# Fitting a nanobody to Cas2

The target was the CRISPR-associated endonuclease Cas2 from a Micrarchaeota archaeon.

Target sequence: MQILYLYDIKARNKREFNRVKRSFYYHLNKLALKRSSFRTKSALLIDGTKEQLLDAFFKRFGNKVEVYKVVAKSVEMF

Starting nanobody, numbered sequentially along the chain: QVQLVESGGGVVQTGDSLMLSCTVSGHTSGRFLVGWFRQTPRKQREFVAAIIWFSGLTIYGNSVKGRFTVSRDNAKNMVYLRMNSLKPEDTAVYFCAVAILRRMKTVSVENFNYWGQGTQVTVSS

Predicted starting complex, target first:
Amino acid sequence: MQILYLYDIKARNKREFNRVKRSFYYHLNKLALKRSSFRTKSALLIDGTKEQLLDAFFKRFGNKVEVYKVVAKSVEMF
Amino acid sequence: QVQLVESGGGVVQTGDSLMLSCTVSGHTSGRFLVGWFRQTPRKQREFVAAIIWFSGLTIYGNSVKGRFTVSRDNAKNMVYLRMNSLKPEDTAVYFCAVAILRRMKTVSVENFNYWGQGTQVTVSS
């Protein structure tokens, strides 16, 4: 089972956006996810066994990052 | 509160291409995905493809990989399914469907809330 995390960084202006973006990717990179997990800038395809890890990661950003989850079993992402 | 209308079905020959359209109305919240499914008389409804409305990211079922393309036109509130290299086994009623995305809530590509009436695609030998 795989989970697609769709996220969008929310900011009032470009300075805040860049600050949140830097923090987001700094902490995301610390999770040492496989490169193939990164589908686009706004989408991660994650093995379901890592759901709790990713949920905790996104929760730390509160309303500064919108996130949605889609369960995929046997699908291709482009 | 979401209305879906499919169009573009018809009878075509093996190897032909066909484009289906789906008009999506009533989606004022803005966070949803639109899927295409197909149903044959003897099989369960099969997931074909989906597009995440706000990002444009696409998802394809394994049986249509490389032959079908889903796309959108935000200005017209339209989603398209372009079907290339059609085969007799692609014969089915094709449904457009919507799943509403909620923050941190899981949505399955196999379970959608809103459905269109379907459009028949028949591929002759």
């Amino acid at each position: 089972m795989q989970i697609l995390y769709l996220y969008d960084i929310k900011a009032r202006n470009k300075r805040e956006f860049n600050r949140v973006k830097r923090s987001f990717y700094y902490h995301l990179n610390k999770l040492a996810l496989k490169r193939s997990s990164f589908r686009t800038k706004s989408a991660l395809l994650i093995d379901g066994t890592k759901e709790q890890l990713l949920d905790a990661f996104f929760k730390r950003f509160g309303n500064k990052v919108e996130v949605y989850k889609v369960v995929a079993k046997s699908v291709e992402m482009f | 509160q979401v209305q879906l209308v499919e169009s573009g079905g018809g009878v075509v020959q093996t190897g032909d291409s066909l484009m289906l359209s789906c008009t999506v109305s009533g989606h004022t919240s803005g966070r949803f995905l639109v899927g295409w499914f197909r149903q044959t008389p003897r099989k369960q409804r099969e997931f074909v493809a989906a597009i995440i409305w706000f990002s444009g990211l696409t998802i394809y079922g394994n049986s249509v990989k490389g032959r079908f393309t889903v796309s959108r036109d935000n200005a017209k509130n339209m989603v398209y399914l372009r079907m290339n290299s059609l085969k007799p086994e692609d014969t089915a009623v094709y449904f457009c469907a919507v799943a509403i995305l909620r923050r941190m809530k899981t949505v399955s590509v196999e379970n959608f809330n809103y459905w269109g009436q379907g459009t028949q695609v028949t591929v002759s030998s």

None of these binders was made or tested, so every structure and binding effect here is a prediction.

## The CDR loops around the target's Y68 strand

With L101V, M104H and V107Y in CDR3, the nanobody's predicted affinity fell sharply. In the starting design, L101 lay against the target's Y68, M104 against its D55 and V67, and V107 formed backbone hydrogen bonds with its K69 and V71. The variant could not be placed reliably, and no single swap could be blamed. The starting design remained the current lead.

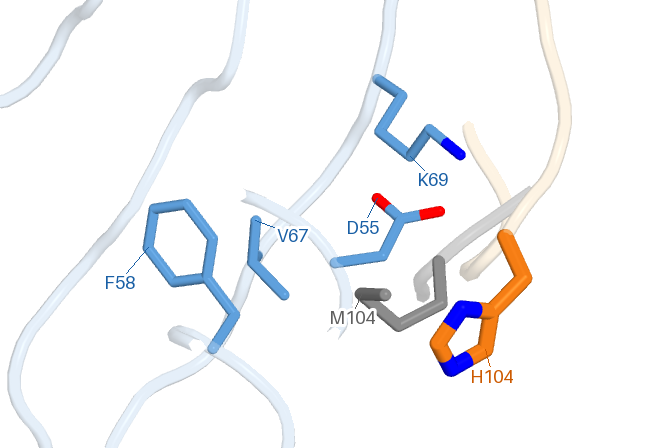
M104H overlaid on the earlier pose near target D55, F58, V67 and K69, with the old side chain gray, the new one orange and target residues blue. In every panel, a dashed line is a polar contact in that particular model; a bond that most other predictions lack is treated as absent in the text.

According to the model, L101Y with V109I likely diminished binding a great deal. Tyrosine brought a large ring to the position facing the target's Y68, while isoleucine enlarged a residue whose backbone bonded to the target's V71. No dependable pose emerged to show which mattered.

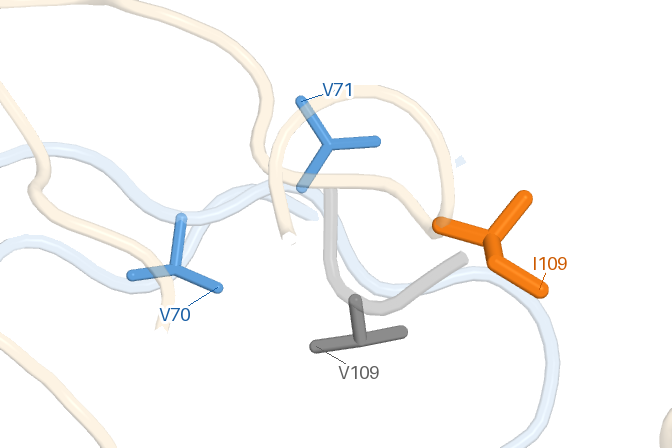
V109I overlaid on the earlier pose beside target V70 and V71.

The variant with R31S, L33K and V107A was predicted to bind far less well than the current lead. In CDR1, R31 had formed salt bridges with the target's D8 and E66, and L33 had touched its V70. Serine cannot supply that charge, lysine is an awkward partner for valine, and alanine generally favors strand pairing less than valine does. Any of these could have contributed, but the variant's position was uncertain.

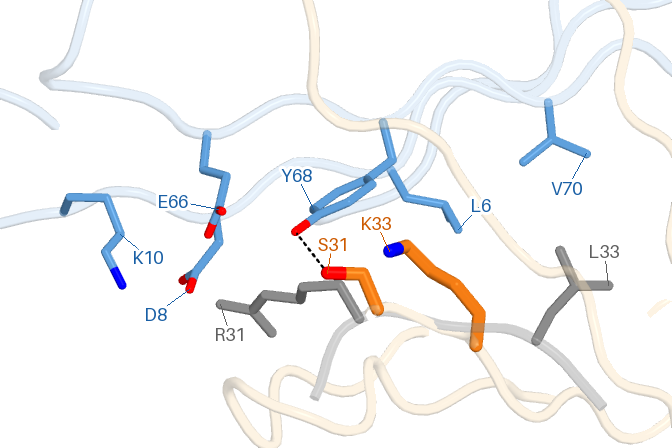
R31S and L33K near target D8, E66, Y68 and V70.

With F54W and L101G, computed affinity dropped steeply. Both original side chains, one from CDR2 and one from CDR3, had rested on the target's Y68. Enlarging one and removing the other may have spoiled the fit around that ring, though there was no trustworthy structure to confirm it.

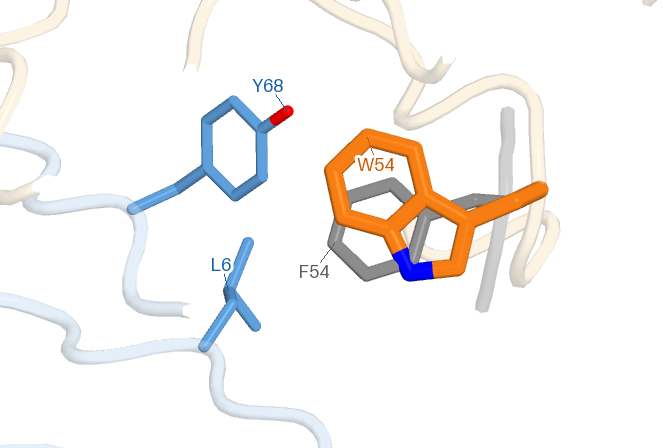
F54W beside target L6 and Y68.

The model suggested that L101F alone greatly weakened binding. Phenylalanine is hydrophobic, like the leucine that had met the target's Y68, yet the nanobody no longer docked convincingly. The swap was costly in this design, for reasons the contacts did not reveal.

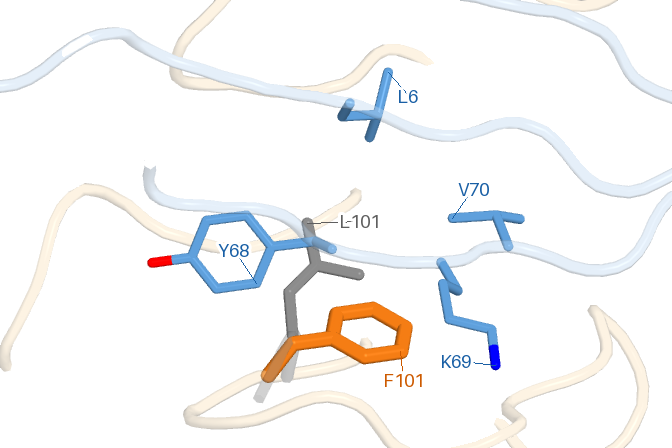
L101F overlaid on the earlier pose near target L6, Y68 and V70.

In predicted binding, the T106Y variant underperformed the current lead. Threonine had leaned on the target's V71, and its compact, branched shape suits an extended backbone. A long aromatic side chain may have fitted this stretch less well, although its placement was unresolved.

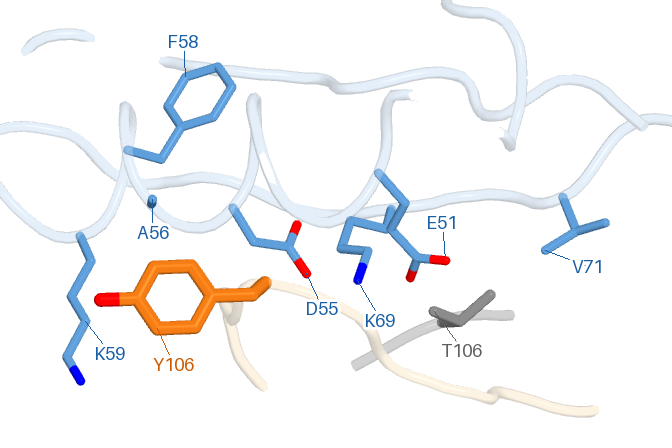
T106Y overlaid on the earlier pose near target D55, F58, K69 and V71.

With R31I, expected affinity fell a long way, and no reliable pose remained. Besides pairing with the target's D8 and E66, arginine had lain against its Y68 and hydrogen-bonded to it. Isoleucine removed a possible repulsion from the target's K10, but its side chain offers neither charge nor hydrogen bonds. Those polar contacts were probably worth more.

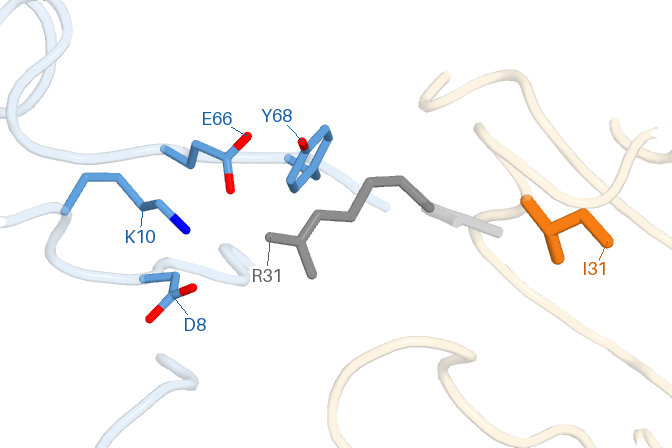
R31I overlaid on the earlier pose among target D8, K10, E66 and Y68.

By the model's account, K105I likely reduced binding. Lysine had only grazed the target's K69, whereas I105 made backbone hydrogen bonds with its K69 and V71 and touched its V70. But the pose shifted. Although the binder's R103 and M104 found new partners, they lost the target's G62 and D55 respectively, and the binder's F54 left the target's Y68. The local gains apparently did not repay the rearrangement.

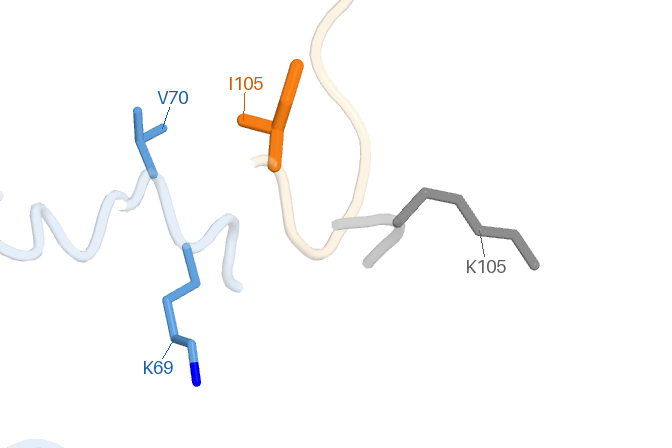
K105I near target K69 and V70, with the old binder overlaid on the new pose.

The variant with L33D and M104I trailed the current lead badly in modelled binding and had no clear docking position. Aspartate put a charge where leucine had covered the target's nonpolar V70. Isoleucine replaced a flexible methionine that had reached the target's D55 and V67. Burying a charge is a plausible cost, but the swaps were not tested separately.

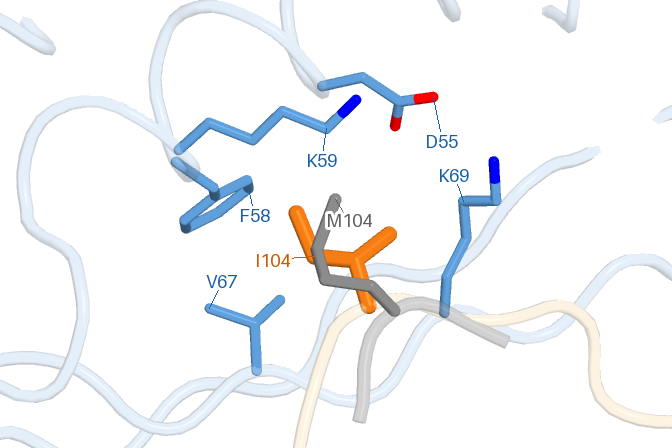
M104I near target D55, F58, V67 and K69.

## CDR2 and the surface around the target's L4 and L6

With I59R, predicted affinity declined. Isoleucine had nestled against V75 and M77 in the target's tail. A long, charged arginine seems a poor match for those greasy side chains, though the model could not settle on where this variant sat.

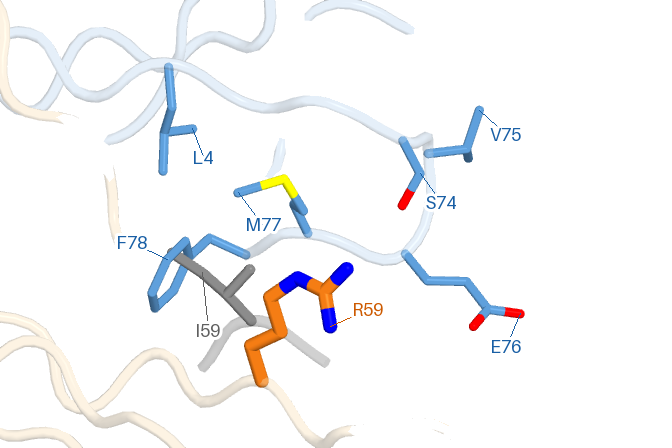
I59R near target L4, V75 and M77.

The model indicated that S55L likely enhanced binding. Serine had made no steady contact, while leucine reached the target's L6 and S42, plausibly burying more nonpolar surface. Elsewhere, the binder's E110 gained a hydrogen bond to the backbone of the target's K73, while some contacts with the target's V75 and E76 dropped away. This variant became the current lead.

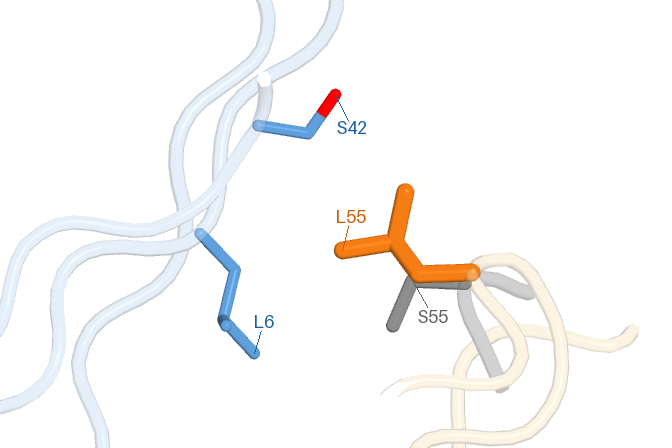
S55L beside target L6 and S42.

## CDR3 along the target's strand edge

The variant with R102M and V109L roughly matched the current lead in predicted binding. Methionine, like arginine before it, only brushed the target's Y68. L109 kept the backbone bond to the target's V71 and the contact with its A72, and added one with its V70. However, the binder's E110 lost its hydrogen bonds to the target's backbone at K73 and S74. Gains and losses may have cancelled, and neither swap was kept.

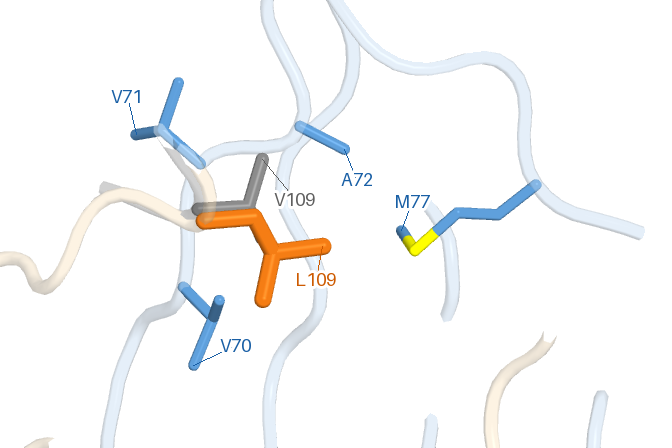
V109L among target V70, V71, A72 and M77.

With R103P and S108W, computed affinity rose. Proline preserved arginine's contacts with the target's E66 and Y68, and its ring may have steadied the loop. Serine had hardly reached the target's V71, but tryptophan lay across both that residue and the target's K73. The binder's L101, V107 and V109 also gained nonpolar contacts. Either swap could have been responsible, and both joined S55L in the current lead.

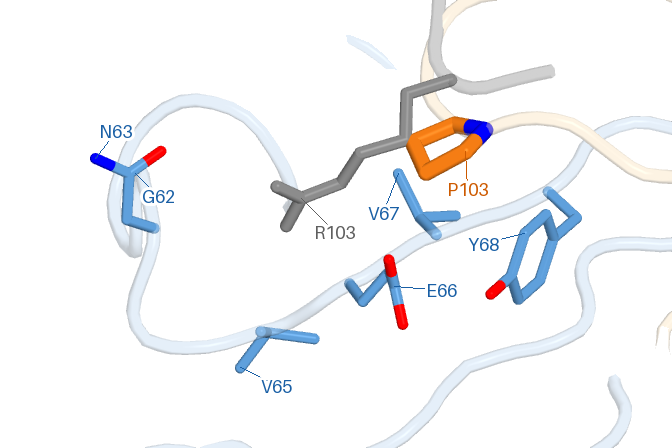
R103P near target E66, V67 and Y68.

Judging from the model, I52V, P103D and V107L together likely weakened binding severely. I52 had touched the target's L6, and V107 had paired with its strand while contacting its V70. Aspartate at binder position 103 might have been repelled by the target's E66, but without a credible pose that remains one guess among several.

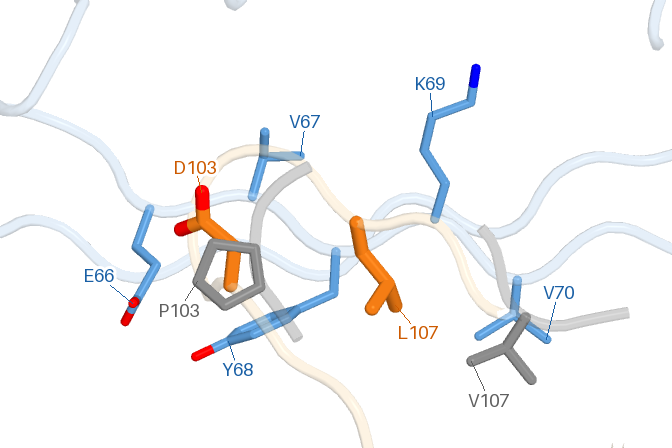
V107L and P103D overlaid on the earlier pose along target E66 to V70.

The M104E variant's expected binding was about level with the current lead's. By this stage methionine only skimmed the target's V67, and glutamate made no lasting contact. The binder's L101 also slipped off the target's L6. Position 104 apparently contributed little in this design, and the swap was not carried forward.

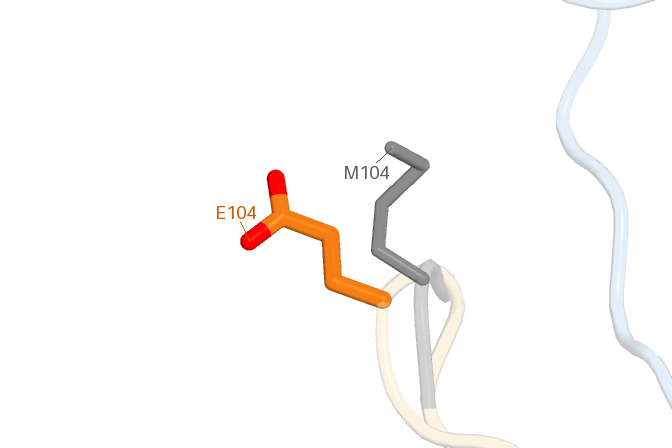
M104E, with no target residue close enough to be drawn.

## The face around the target's L6, Y68 and V70

With L101W and K105Q, modelled affinity plunged. L101 had spanned the target's L6 and Y68, while K105 made only glancing contact with its K69. Tryptophan may have been too bulky for leucine's place, but the complex was poorly defined, and glutamine could not be cleared of a role.

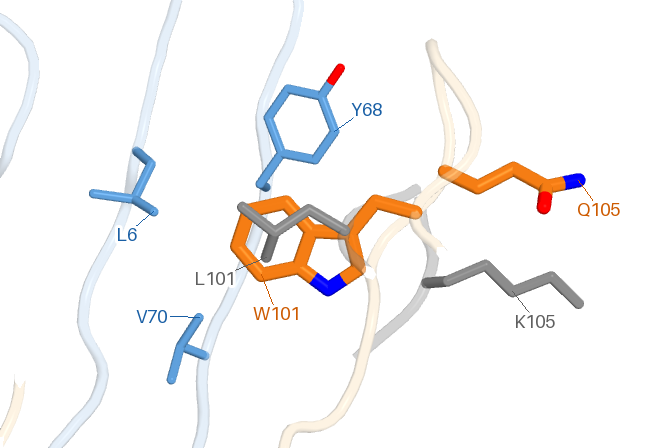
L101W and K105Q with target L6, Y68 and V70.

In the model, L33I with L101F likely had little effect on binding. I33 gave up leucine's contact with the target's V70, while F101 reached that valine as well as the target's L6 and Y68. The binder's P103 lost its packing, and its R31 lost a hydrogen bond. L101F alone had been very costly in the starting design, so either L33I or the swaps adopted since then seemed to accommodate the ring. The current lead was unchanged.

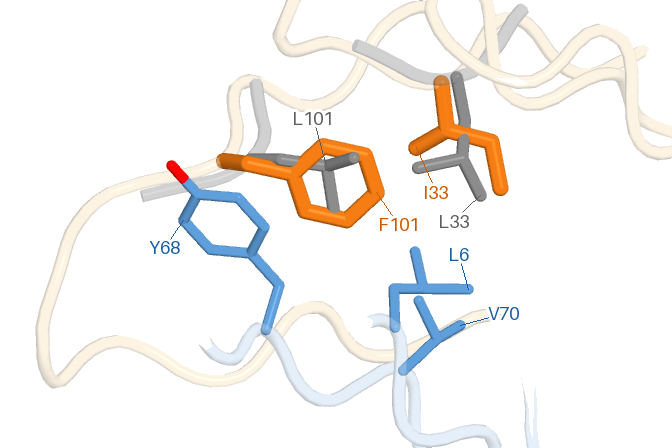
L101F and L33I beside target L6, Y68 and V70.

The variant with I52V, F54Y and K105V was predicted to outperform the current lead. The smaller V52 still met the target's L6. Y54 only skirted the target's L6 and Y68, where phenylalanine had pressed on the latter, and V105 stayed as marginal to the target's K69 as lysine had been. Some contacts elsewhere disappeared, so the contacts did not explain the gain. All three swaps entered the current lead.

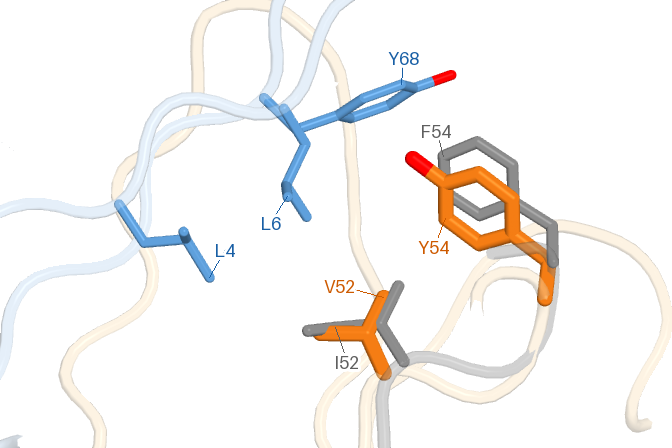
I52V and F54Y near target L4, L6 and Y68.

With R31N, I59P and V107S, predicted affinity fell drastically, leaving no convincing pose. Asparagine could not keep R31's salt bridge with the target's D8. Proline, which tends to disrupt strands, replaced an isoleucine touching the target's L4, V75 and M77. Serine removed the nonpolar side chain beside the target's V70. Each is a plausible cause, and none was kept.

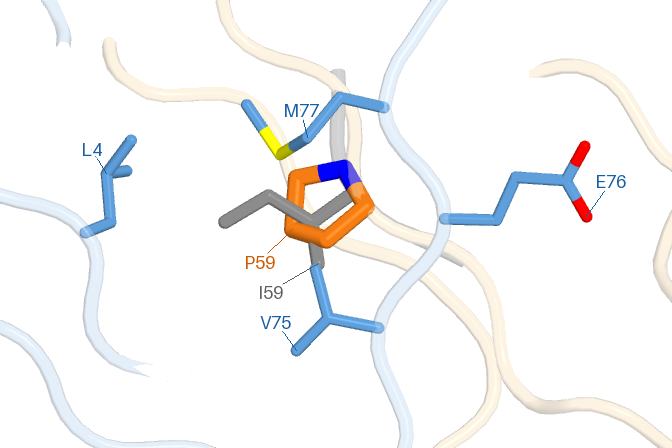
I59P overlaid on the earlier pose near target L4, V75, E76 and M77.

## The interface as a whole

The best design overall carried I52V, F54Y, S55L, R103P, K105V and S108W. Its predicted binding was far better than the starting nanobody's, with moderate confidence in the modelled interface.

Final sequence: QVQLVESGGGVVQTGDSLMLSCTVSGHTSGRFLVGWFRQTPRKQREFVAAIVWYLGLTIYGNSVKGRFTVSRDNAKNMVYLRMNSLKPEDTAVYFCAVAILRPMVTVWVENFNYWGQGTQVTVSS

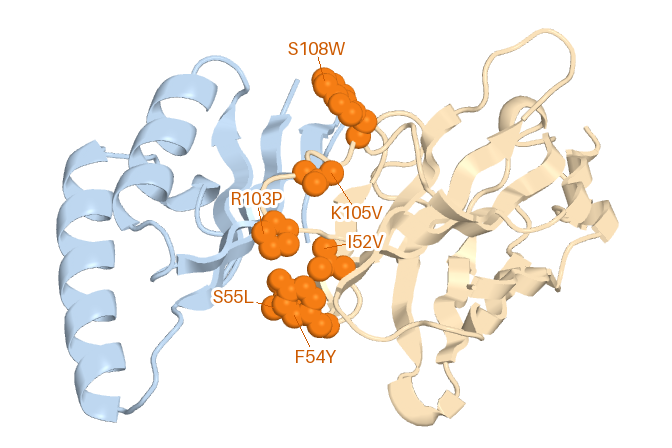
The final complex, with the target pale blue, the binder pale orange and side chains that differ from the start shown as orange spheres.

The predictions favor a binder that pairs its backbone with the target's strand at K69 and V71, here through valines 107 and 109 in CDR3. Nearby, they prefer threonine to tyrosine at binder position 106. They also favor the combination of proline at 103, against the target's E66 and Y68, and tryptophan at 108, over its V71.

Across the target's sheet, the preference is mostly for aliphatic side chains: the binder's L33 on target V70, its L101 on target Y68, its V52 on target L6, and its I59 among target L4, V75 and M77. Leucine at binder position 55 was the only swap to improve predicted binding on its own, although its contacts were not steady in the final model. Charge belongs where it has a partner, with the binder's R31 at target D8 and its framework K65 at target E76.

The predictions argue against giving up the binder's R31 or putting charge against the target's nonpolar patches. They also call for caution at binder position 101, where phenylalanine was tolerated only in a changed setting and every other replacement appeared in a variant predicted to be much weaker.